Target, a bacterial tRNA-binding domain-containing protein: MNKPIVEYNDFEKLEILTGTILEATENAKAKKPAYILKIDFGQKVGIKFSSAQITNYSTEELINRQVVAVCNFEKKNIAGIESEVLVLGSIEENKVILLQPDIKVKNGSPVI

Starting antibody Fv: VH: EVQLQQSGPELVKPGASVKVSCKASGYTFTDYDIYWVKQNHGESLEWIAYIDPHYGRVFYNQKFQGKATVTLDKSSSTAFMHLNSLTSEDSAVYYCARSDADNQFWGQGTLVTVSA VL: QAVVTQESALTTSPGETVTLTCRSSTGDVTKGYSLNWVQEKPDHLFSGLIGVKNNRFPGVPARFSGSLTGDKAVLTITGAQTEDEAIYFCALDGVVEVVFGGGTKLTVL

Backbone model:
Amino acid sequence: MNKPIVEYNDFEKLEILTGTILEATENAKAKKPAYILKIDFGQKVGIKFSSAQITNYSTEELINRQVVAVCNFEKKNIAGIESEVLVLGSIEENKVILLQPDIKVKNGSPVI
Amino acid sequence: EVQLQQSGPELVKPGASVKVSCKASGYTFTDYDIYWVKQNHGESLEWIAYIDPHYGRVFYNQKFQGKATVTLDKSSSTAFMHLNSLTSEDSAVYYCARSDADNQFWGQGTLVTVSA
Amino acid sequence: QAVVTQESALTTSPGETVTLTCRSSTGDVTKGYSLNWVQEKPDHLFSGLIGVKNNRFPGVPARFSGSLTGDKAVLTITGAQTEDEAIYFCALDGVVEVVFGGGTKLTVL
């Protein structure tokens, strides 16, 4: 185990939501290959942007795909683009394999 | 001007630990990743880890997991690398570096010598 | 894990054009990685040369240029100078790993 044991309250602090990718474009100013993602988190949370190192996917594969993201980190400016959420994935052979709900859910649905 | 100033050389005994520091100046510390690199006696380079100072997220080379621990202090704009349980194989020059699409900066290196 | 291969040593003369090669075992260095070039001069003096957009970093002489094609990167020094005698590394900078080539020792005689 690489990390210390945590309490449930540590997990509960995270705002983890499902969203749908509406747009993916190359982040021309990123230091590593990345896309700028426009993600719909539903009416209450709205549209959010993320810079994600997922160029192992084509942009066509990404459109309308649901993703899981942590939405309550401090915003990060990446090459003039404000990354508002952290899209989650598993790492396999230096690739990010995106997480998504097994069955489509409403955008903005919480992950527990 | 961007500078990465590393701590001075270390001469230590086997089994000891060392902490190498890397003080950044001339830019916003949390905007750029810091890389740690080992240069072996044969001149080869090995990546140890990098840290995203904004999130405090560290990515390690599997070879160095358990050997190296990377931390930071945002208030002093300083990154740290801790090496534990030192052996002669850890004798090397260690560098911190900042690399991005527009530029690359290297610290001056920290010589670590592990001698009985 | 990717393996990055470079020539171990090359010799050139002042004024000549020399090319240094960098290959990845993964076959395609553009997917998930950024390739860059680093120079090590005597006394462990490291300087970035060529970045991920195949751009020269500030202060790098115009005689240095890079090209990138699939699994291969080339650093070209057009009109080599004696001060270019150094070790040149290429590096693949990925999401969770960074891989250095073995380095090319360039001798300018």
């Amino acid at each position: 185990m690489n990390k210390p044991i945590v309490e449930y309250n540590d997990f509960e602090k995270l705002e983890i939501l499902t969203g749908t990718i509406l747009e993916a474009t190359e982040n021309a100013k990123a230091k590593k290959p990345a896309y700028i993602l426009k993600i719909d988190f539903g009416q209450k949370v709205g549209i959010k942007f993320s810079s994600a190192q997922i160029t192992n996917y084509s942009t066509e594969e990404l459109i309308n795909r649901q993703v899981v993201a942590v939405c309550n980190f401090e915003k990060k400016n990446i090459a003039g683009i404000e990354s508002e959420v952290l899209v989650l994935g598993s790492i396999e052979e230096n690739k990010v394999i995106l997480l998504q709900p097994d069955i489509k859910v409403k955008n903005g649905s919480p992950v527990i | 001007e961007v500078q990465l100033q590393q701590s001075g050389p270390e001469l230590v005994k086997p089994g000891a630990s060392v902490k190498v520091s890397c003080k950044a100046s001339g830019y916003t510390f949390t905007d750029y990743d810091i890389y740690w690199v080992k240069q072996n006696h044969g001149e080869s380079l090995e990546w140890i880890a990098y840290i995203d100072p904004h999130y405090g997220r560290v990515f390690y080379n599997q070879k160095f997991q358990g050997k190296a621990t990377v931390t930071l202090d945002k208030s002093s704009s300083t990154a740290f690398m801790h090496l534990n349980s030192l052996t002669s194989e850890d004798s090397a020059v260690y560098y911190c570096a900042r690399s991005d699409a527009d530029n690359q900066f290297w610290g001056q290196g920290t010589l670590v010598t592990v001698s009985a | 894990q990717a393996v990055v291969t470079q020539e171990s040593a090359l010799t050139t003369s002042p004024g000549e054009t020399v090319t240094l090669t960098c290959r990845s075992s993964t076959g395609d260095v553009t997917k998930g990685y950024s390739l860059n070039w680093v120079q090590e001069k005597p006394d462990h003096l490291f300087s970035g040369l060529i970045g991920v957009k195949n751009n020269r970093f500030p202060g790098v002489p115009a005689r240095f240029s890079g090209s990138l094609t699939g699994d291969k990167a080339v650093l070209t020094i057009t009109g080599a100078q004696t001060e270019d005698e150094a070790i040149y590394f290429c590096a693949l900078d990925g999401v969770v790993e960074v891989v250095f080539g073995g380095g090319t020792k360039l001798t300018v005689l």

The site comprised a lysine-rich loop (Lys29, Lys31, Lys32), the segment from Phe73 to Asn77, and the stretch from Ile91 to Val96, along with Gln53, Thr55, Asn56 and Leu86. Antibody residues are prefixed H: (heavy) or L: (light), target residues are unprefixed, and numbering is sequential along each chain. All structures and binding changes were computed, not measured. Each candidate was built on and compared with the incumbent, the best design up to that point.

## Candidate 1

L:Glu97→Gly, in CDR-L3, reduced predicted binding. The glutamate had packed against Asn94 and hydrogen-bonded to it through its backbone, whereas glycine hardly reached it. Neighboring L:Gly94 and L:Val95 also lost backbone bonds to the target, suggesting a loosened loop for which new contacts elsewhere did not compensate.

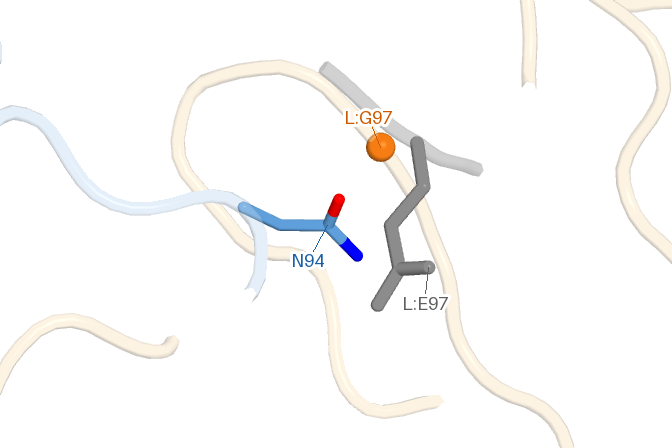
L:Glu97→Gly beside Asn94, with the old side chain gray, the new one orange and the target blue. Each close-up shows one of several predicted models, with close polar atoms joined by dashes; the text counts only contacts that most of the models share.

## Candidate 2

H:Tyr50→Phe, in CDR-H2, improved predicted binding and became the incumbent. Removing the hydroxyl eliminated a hydrogen bond to Lys32, which the ring now only grazed. L:Val52 replaced H:Asp100 in packing against Lys31, but these contacts did not clearly explain the gain.

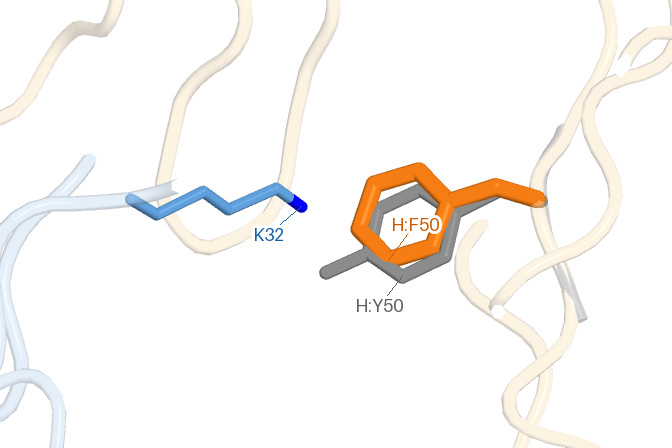
H:Tyr50→Phe with target Lys32.

## Candidate 3

With L:Val96→Glu, in CDR-L3, predicted binding fell sharply. Glutamate kept valine's contact with Ile91 and backbone bond to Asn94 but no longer packed on Asn94, and L:Val95 lost Gln53. In this setting, the charged side chain may have fitted poorly.

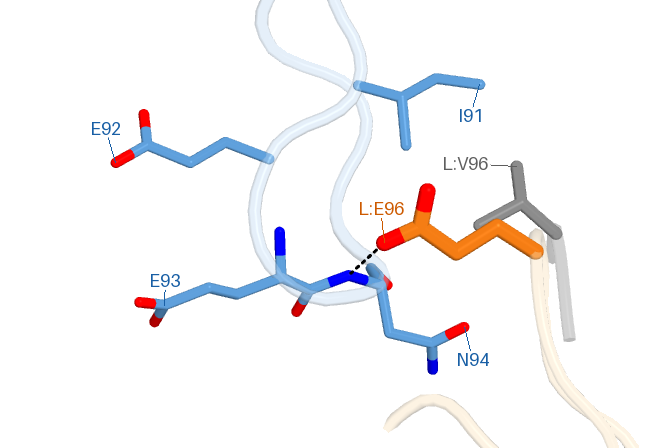
L:Val96→Glu with target Ile91, Glu92, Glu93 and Asn94.

## Candidate 4

The combination of H:Tyr55→Glu (CDR-H2) and L:Asp93→Asn (CDR-L3) greatly underperformed in silico. The tyrosine had rested on Phe73, Lys76 and Leu86; glutamate retained only Lys76, adding a salt bridge, and H:His54 lost its hydrogen bond to the Glu74 backbone. The neutral asparagine gave up aspartate's salt bridge and packing with Lys32. Either substitution could have been responsible.

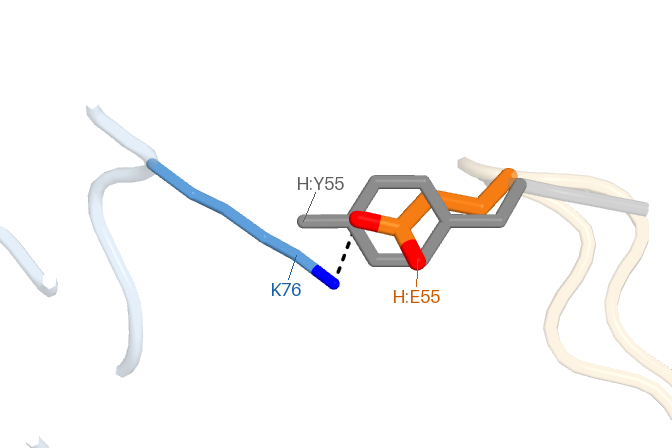
H:Tyr55→Glu with target Lys76, the old binder laid onto the new pose.

## Candidate 5

Predicted binding was reduced by H:Tyr55→Arg. Arginine packed on Lys76, bringing like charges together, and left Phe73 and Leu86. The H:His54 bond to Glu74 again disappeared. Repulsion may have contributed, but lost ring packing was common to both replacements.

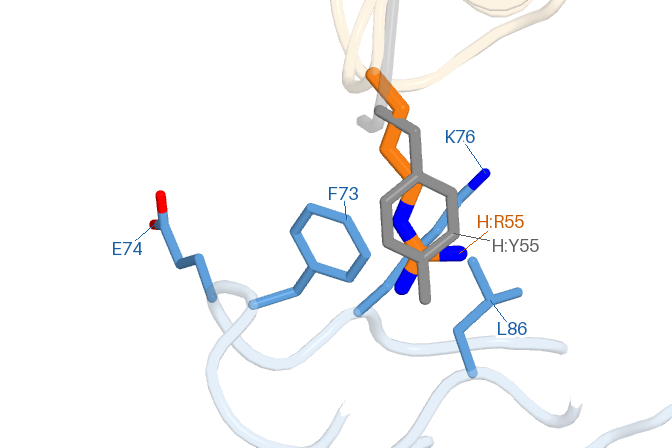
H:Tyr55→Arg with target Phe73, Glu74, Lys76 and Leu86.

## Candidate 6

L:Lys53→Arg, in CDR-L2, left predicted binding essentially unchanged. Arginine preserved the hydrogen bond to the Ala28 backbone, added bonds to the backbones of Lys29 and Ala30, and packed on Lys29. Such bonds may offer little advantage over those made with water. The substitution was not retained.

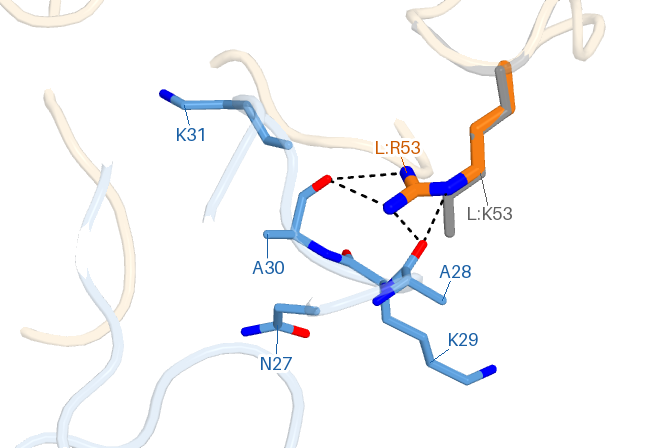
L:Lys53→Arg with target Asn27 through Lys31.

## Candidate 7

H:Tyr55→Ala underperformed in silico. Alanine made no persistent target contact, and H:His54 once more lost its bond to Glu74. Since no charge was introduced, the result pointed to the value of the tyrosine itself, which probably both covered Phe73 and Leu86 and positioned its neighbor.

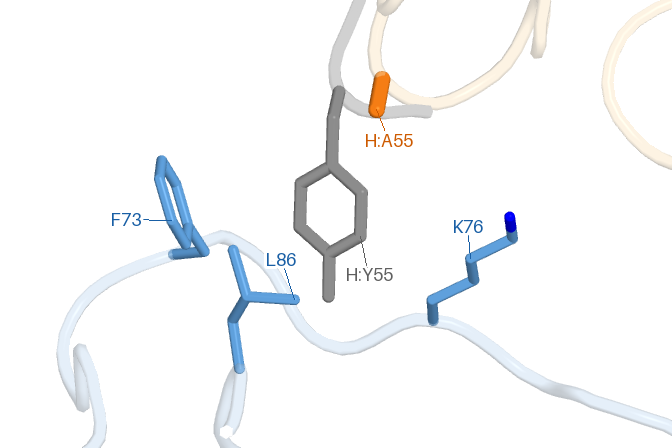
H:Tyr55→Ala with target Phe73, Lys76 and Leu86.

## Candidate 8

Together, L:Tyr33→Trp (CDR-L1) and L:Val95→Ile (CDR-L3) made no appreciable difference to predicted binding. Tryptophan lay against Asn94 as tyrosine had. Isoleucine kept valine's contacts and extended to target Val96, while L:Glu97 stopped packing on Asn94. The extra bulk appeared to be tolerated, but the incumbent stood.

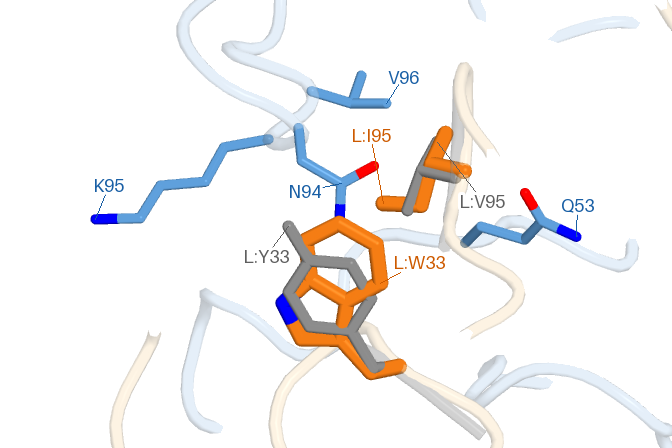
L:Val95→Ile and L:Tyr33→Trp with target Gln53, Asn94, Lys95 and Val96.

## Candidate 9

Pairing H:Asp52→Asn (CDR-H2) with H:Ala101→Ser (CDR-H3) reduced predicted binding. Asparagine forfeited the salt bridge to Lys76, and nearby H:His54 and H:Tyr55 lost the Glu74 bond and Phe73 packing, respectively. Serine exchanged alanine's packing on Lys31 for a backbone-to-backbone hydrogen bond. The missing charge was a plausible cause, although neither substitution was tested alone.

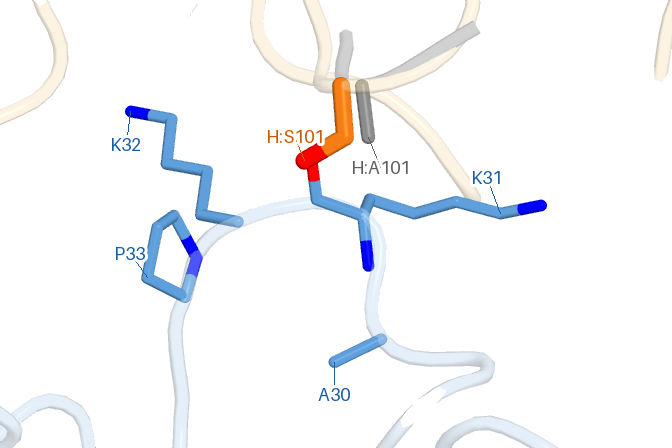
H:Ala101→Ser with target Ala30 through Pro33, the old binder laid onto the new pose.

## Candidate 10

A candidate carrying L:Gly32→Thr (CDR-L1), L:Lys53→Ser and L:Val96→Glu outperformed the incumbent in silico and replaced it. Threonine kept glycine's backbone bond to Asn94 and added packing on Asn56. Serine abandoned the Ala28 bond but removed a positive charge near the lysine-rich loop. Glutamate now preserved valine's contacts with both Ile91 and Asn94 and also bonded to the Asn94 backbone. Elsewhere, H:Phe59 met Ile91 and L:Lys31 bonded to Thr55.

Because L:Val96→Glu alone had been strongly unfavorable, its effect appeared to depend on the accompanying substitutions. No single one could be credited.

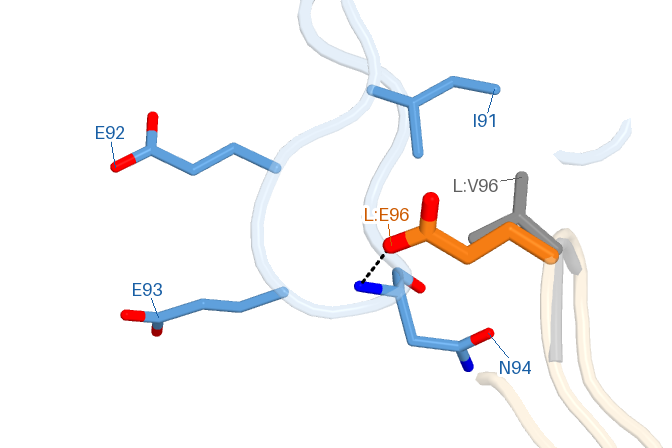
L:Val96→Glu with target Ile91 through Asn94.

## Candidate 11

Predicted binding improved with H:Ala101→Val and H:Gln104→Glu, both in CDR-H3, and the pair was carried forward. Alanine had only brushed the lysine-rich loop in the incumbent, whereas the larger valine packed on Lys29. Neither residue at H:104 made lasting target contact, though added negative charge might suit this basic site. H:Asp31 also gained a hydrogen bond to Asn77, and H:Phe50 settled against Lys32. The two substitutions' contributions were not separated.

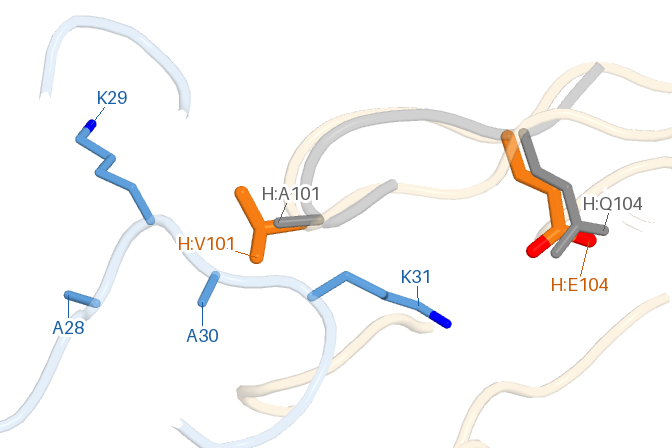
H:Ala101→Val and H:Gln104→Glu with target Ala28 through Lys31.

## Candidate 12

H:Tyr55→Gln lowered predicted binding. Glutamine retained Lys76 but not Phe73 or Leu86, while H:His54 disengaged from Glu74 and H:Asp31 from Asn77. A neutral polar side chain thus seemed no more able to replace the ring than charged or small ones.

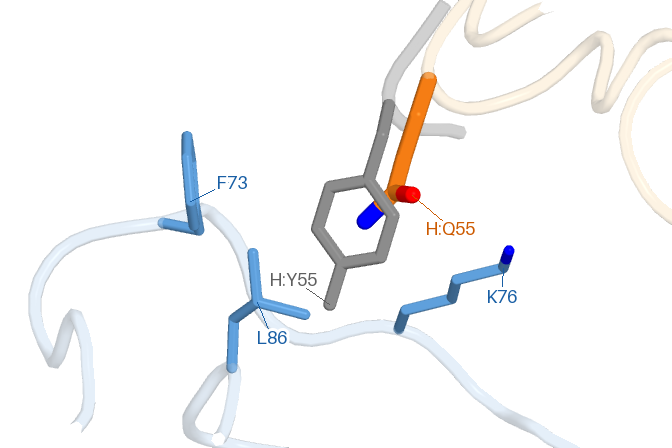
H:Tyr55→Gln with target Phe73, Lys76 and Leu86.

## Candidate 13

Predicted binding was about the same after L:Tyr33→Phe, which was not adopted. Both rings packed on Asn94, suggesting that the hydroxyl was dispensable.

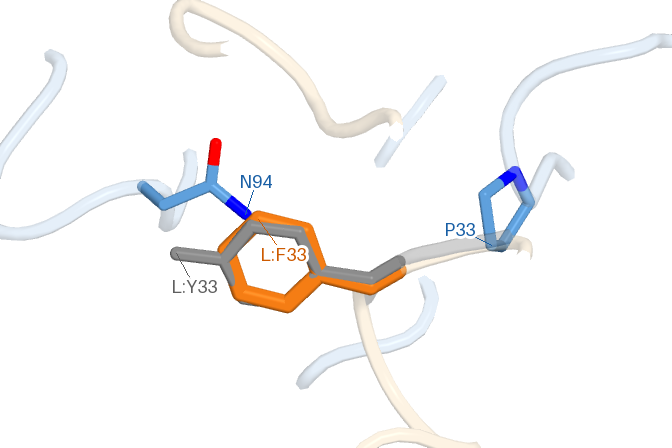
L:Tyr33→Phe with target Pro33 and Asn94.

## Candidate 14

The reversion H:Phe50→Tyr performed on a par with the incumbent in silico, and phenylalanine stayed. Tyrosine packed on Lys32 as phenylalanine did, without recovering its original hydrogen bond. H:Tyr35 bonded to Lys32, while H:Arg57 approached the like-charged Lys76. The earlier advantage of phenylalanine therefore seemed specific to its background.

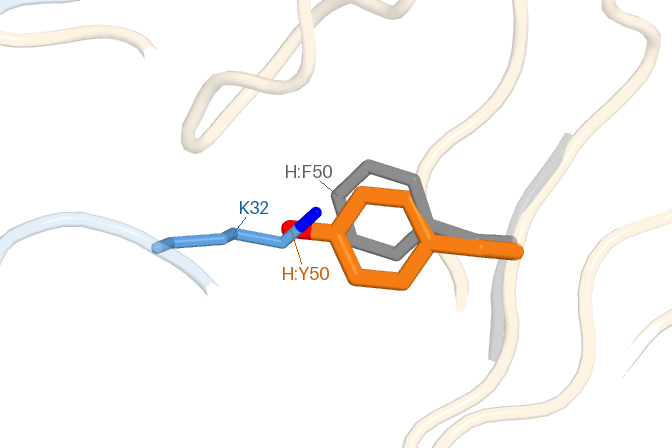
H:Phe50→Tyr with target Lys32.

## Candidate 15

Combining H:Ser99→Gly (CDR-H3), L:Tyr33→Phe and L:Glu97→Ile left predicted binding effectively unchanged, and the incumbent remained. Glycine lost serine's hydrogen bond to Lys31, phenylalanine stayed on Asn94, and isoleucine packed on Asn94 where glutamate had made only marginal contact. H:Asp33 gained a salt bridge to Lys32, while H:Phe50 and L:Glu96 lost packing on Lys32 and Asn94, respectively. Gains and losses may have canceled.

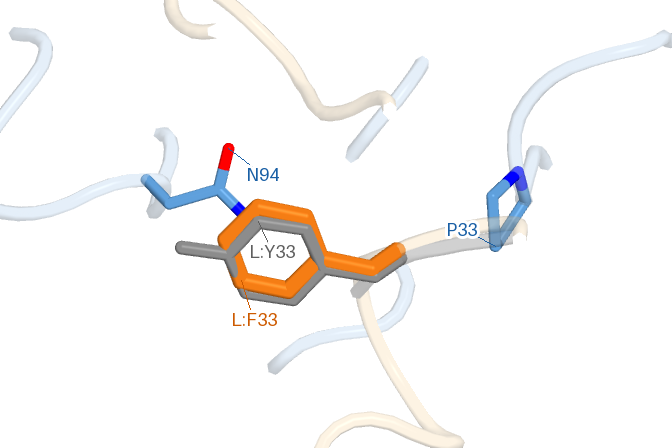
L:Tyr33→Phe with target Pro33 and Asn94.

## Candidate 16

L:Tyr33→Phe with L:Asp93→Tyr greatly reduced predicted binding. Phenylalanine again kept its Asn94 contact. The new tyrosine packed on Lys31 and Lys32 but could not reproduce aspartate's salt bridges to them, and a new bridge from H:Asp33 to Lys32 did not compensate. As L:Tyr33→Phe alone had been neutral, the loss most likely arose at L:93, consistent with the large drop when asparagine there accompanied H:Tyr55→Glu.

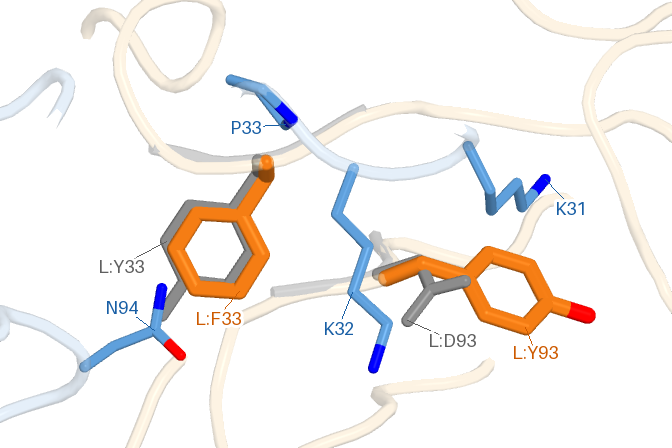
L:Asp93→Tyr and L:Tyr33→Phe with target Lys31, Lys32, Pro33 and Asn94.

## Final design and target preferences

The best design was candidate 11, which carried H:Tyr50→Phe, H:Ala101→Val, H:Gln104→Glu, L:Gly32→Thr, L:Lys53→Ser and L:Val96→Glu. It far outperformed the starting antibody in silico, and its interface was modeled with confidence.

Final sequence: VH: EVQLQQSGPELVKPGASVKVSCKASGYTFTDYDIYWVKQNHGESLEWIAFIDPHYGRVFYNQKFQGKATVTLDKSSSTAFMHLNSLTSEDSAVYYCARSDVDNEFWGQGTLVTVSA VL: QAVVTQESALTTSPGETVTLTCRSSTGDVTKTYSLNWVQEKPDHLFSGLIGVSNNRFPGVPARFSGSLTGDKAVLTITGAQTEDEAIYFCALDGVEEVVFGGGTKLTVL

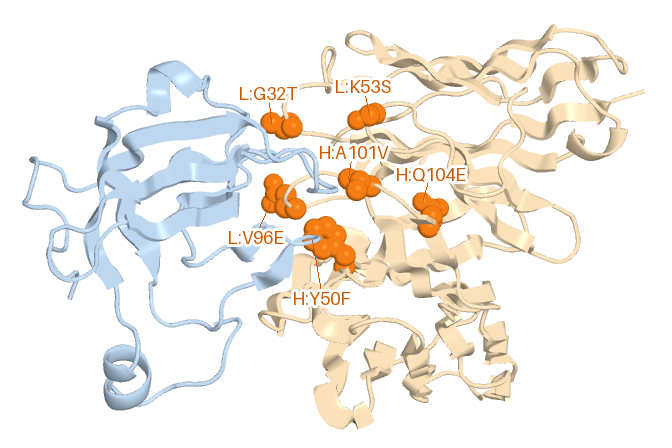
The final complex, with the target pale blue, the binder pale orange and side chains differing from the start as orange spheres.

The predictions favored carboxylates facing the target's lysines: L:Asp93 at Lys31 and Lys32 and, less conclusively, H:Asp52 at Lys76. They also favored tyrosine at H:55, spanning Phe73, Lys76 and Leu86 beside the H:His54 bond to Glu74. Around Asn94, they favored backbone hydrogen bonds from CDR-L3 and L:32, with an aromatic ring at L:33 whose identity mattered little. Either phenylalanine or tyrosine eventually served at H:50, while L:Thr32 on Asn56 and H:Val101 on Lys29 were supported only as parts of combinations.

The changes to avoid, according to the predictions, were neutralizing those aspartates, replacing H:Tyr55 with a small, polar or charged residue, placing glycine at L:97, and introducing L:Glu96 without its accompanying substitutions.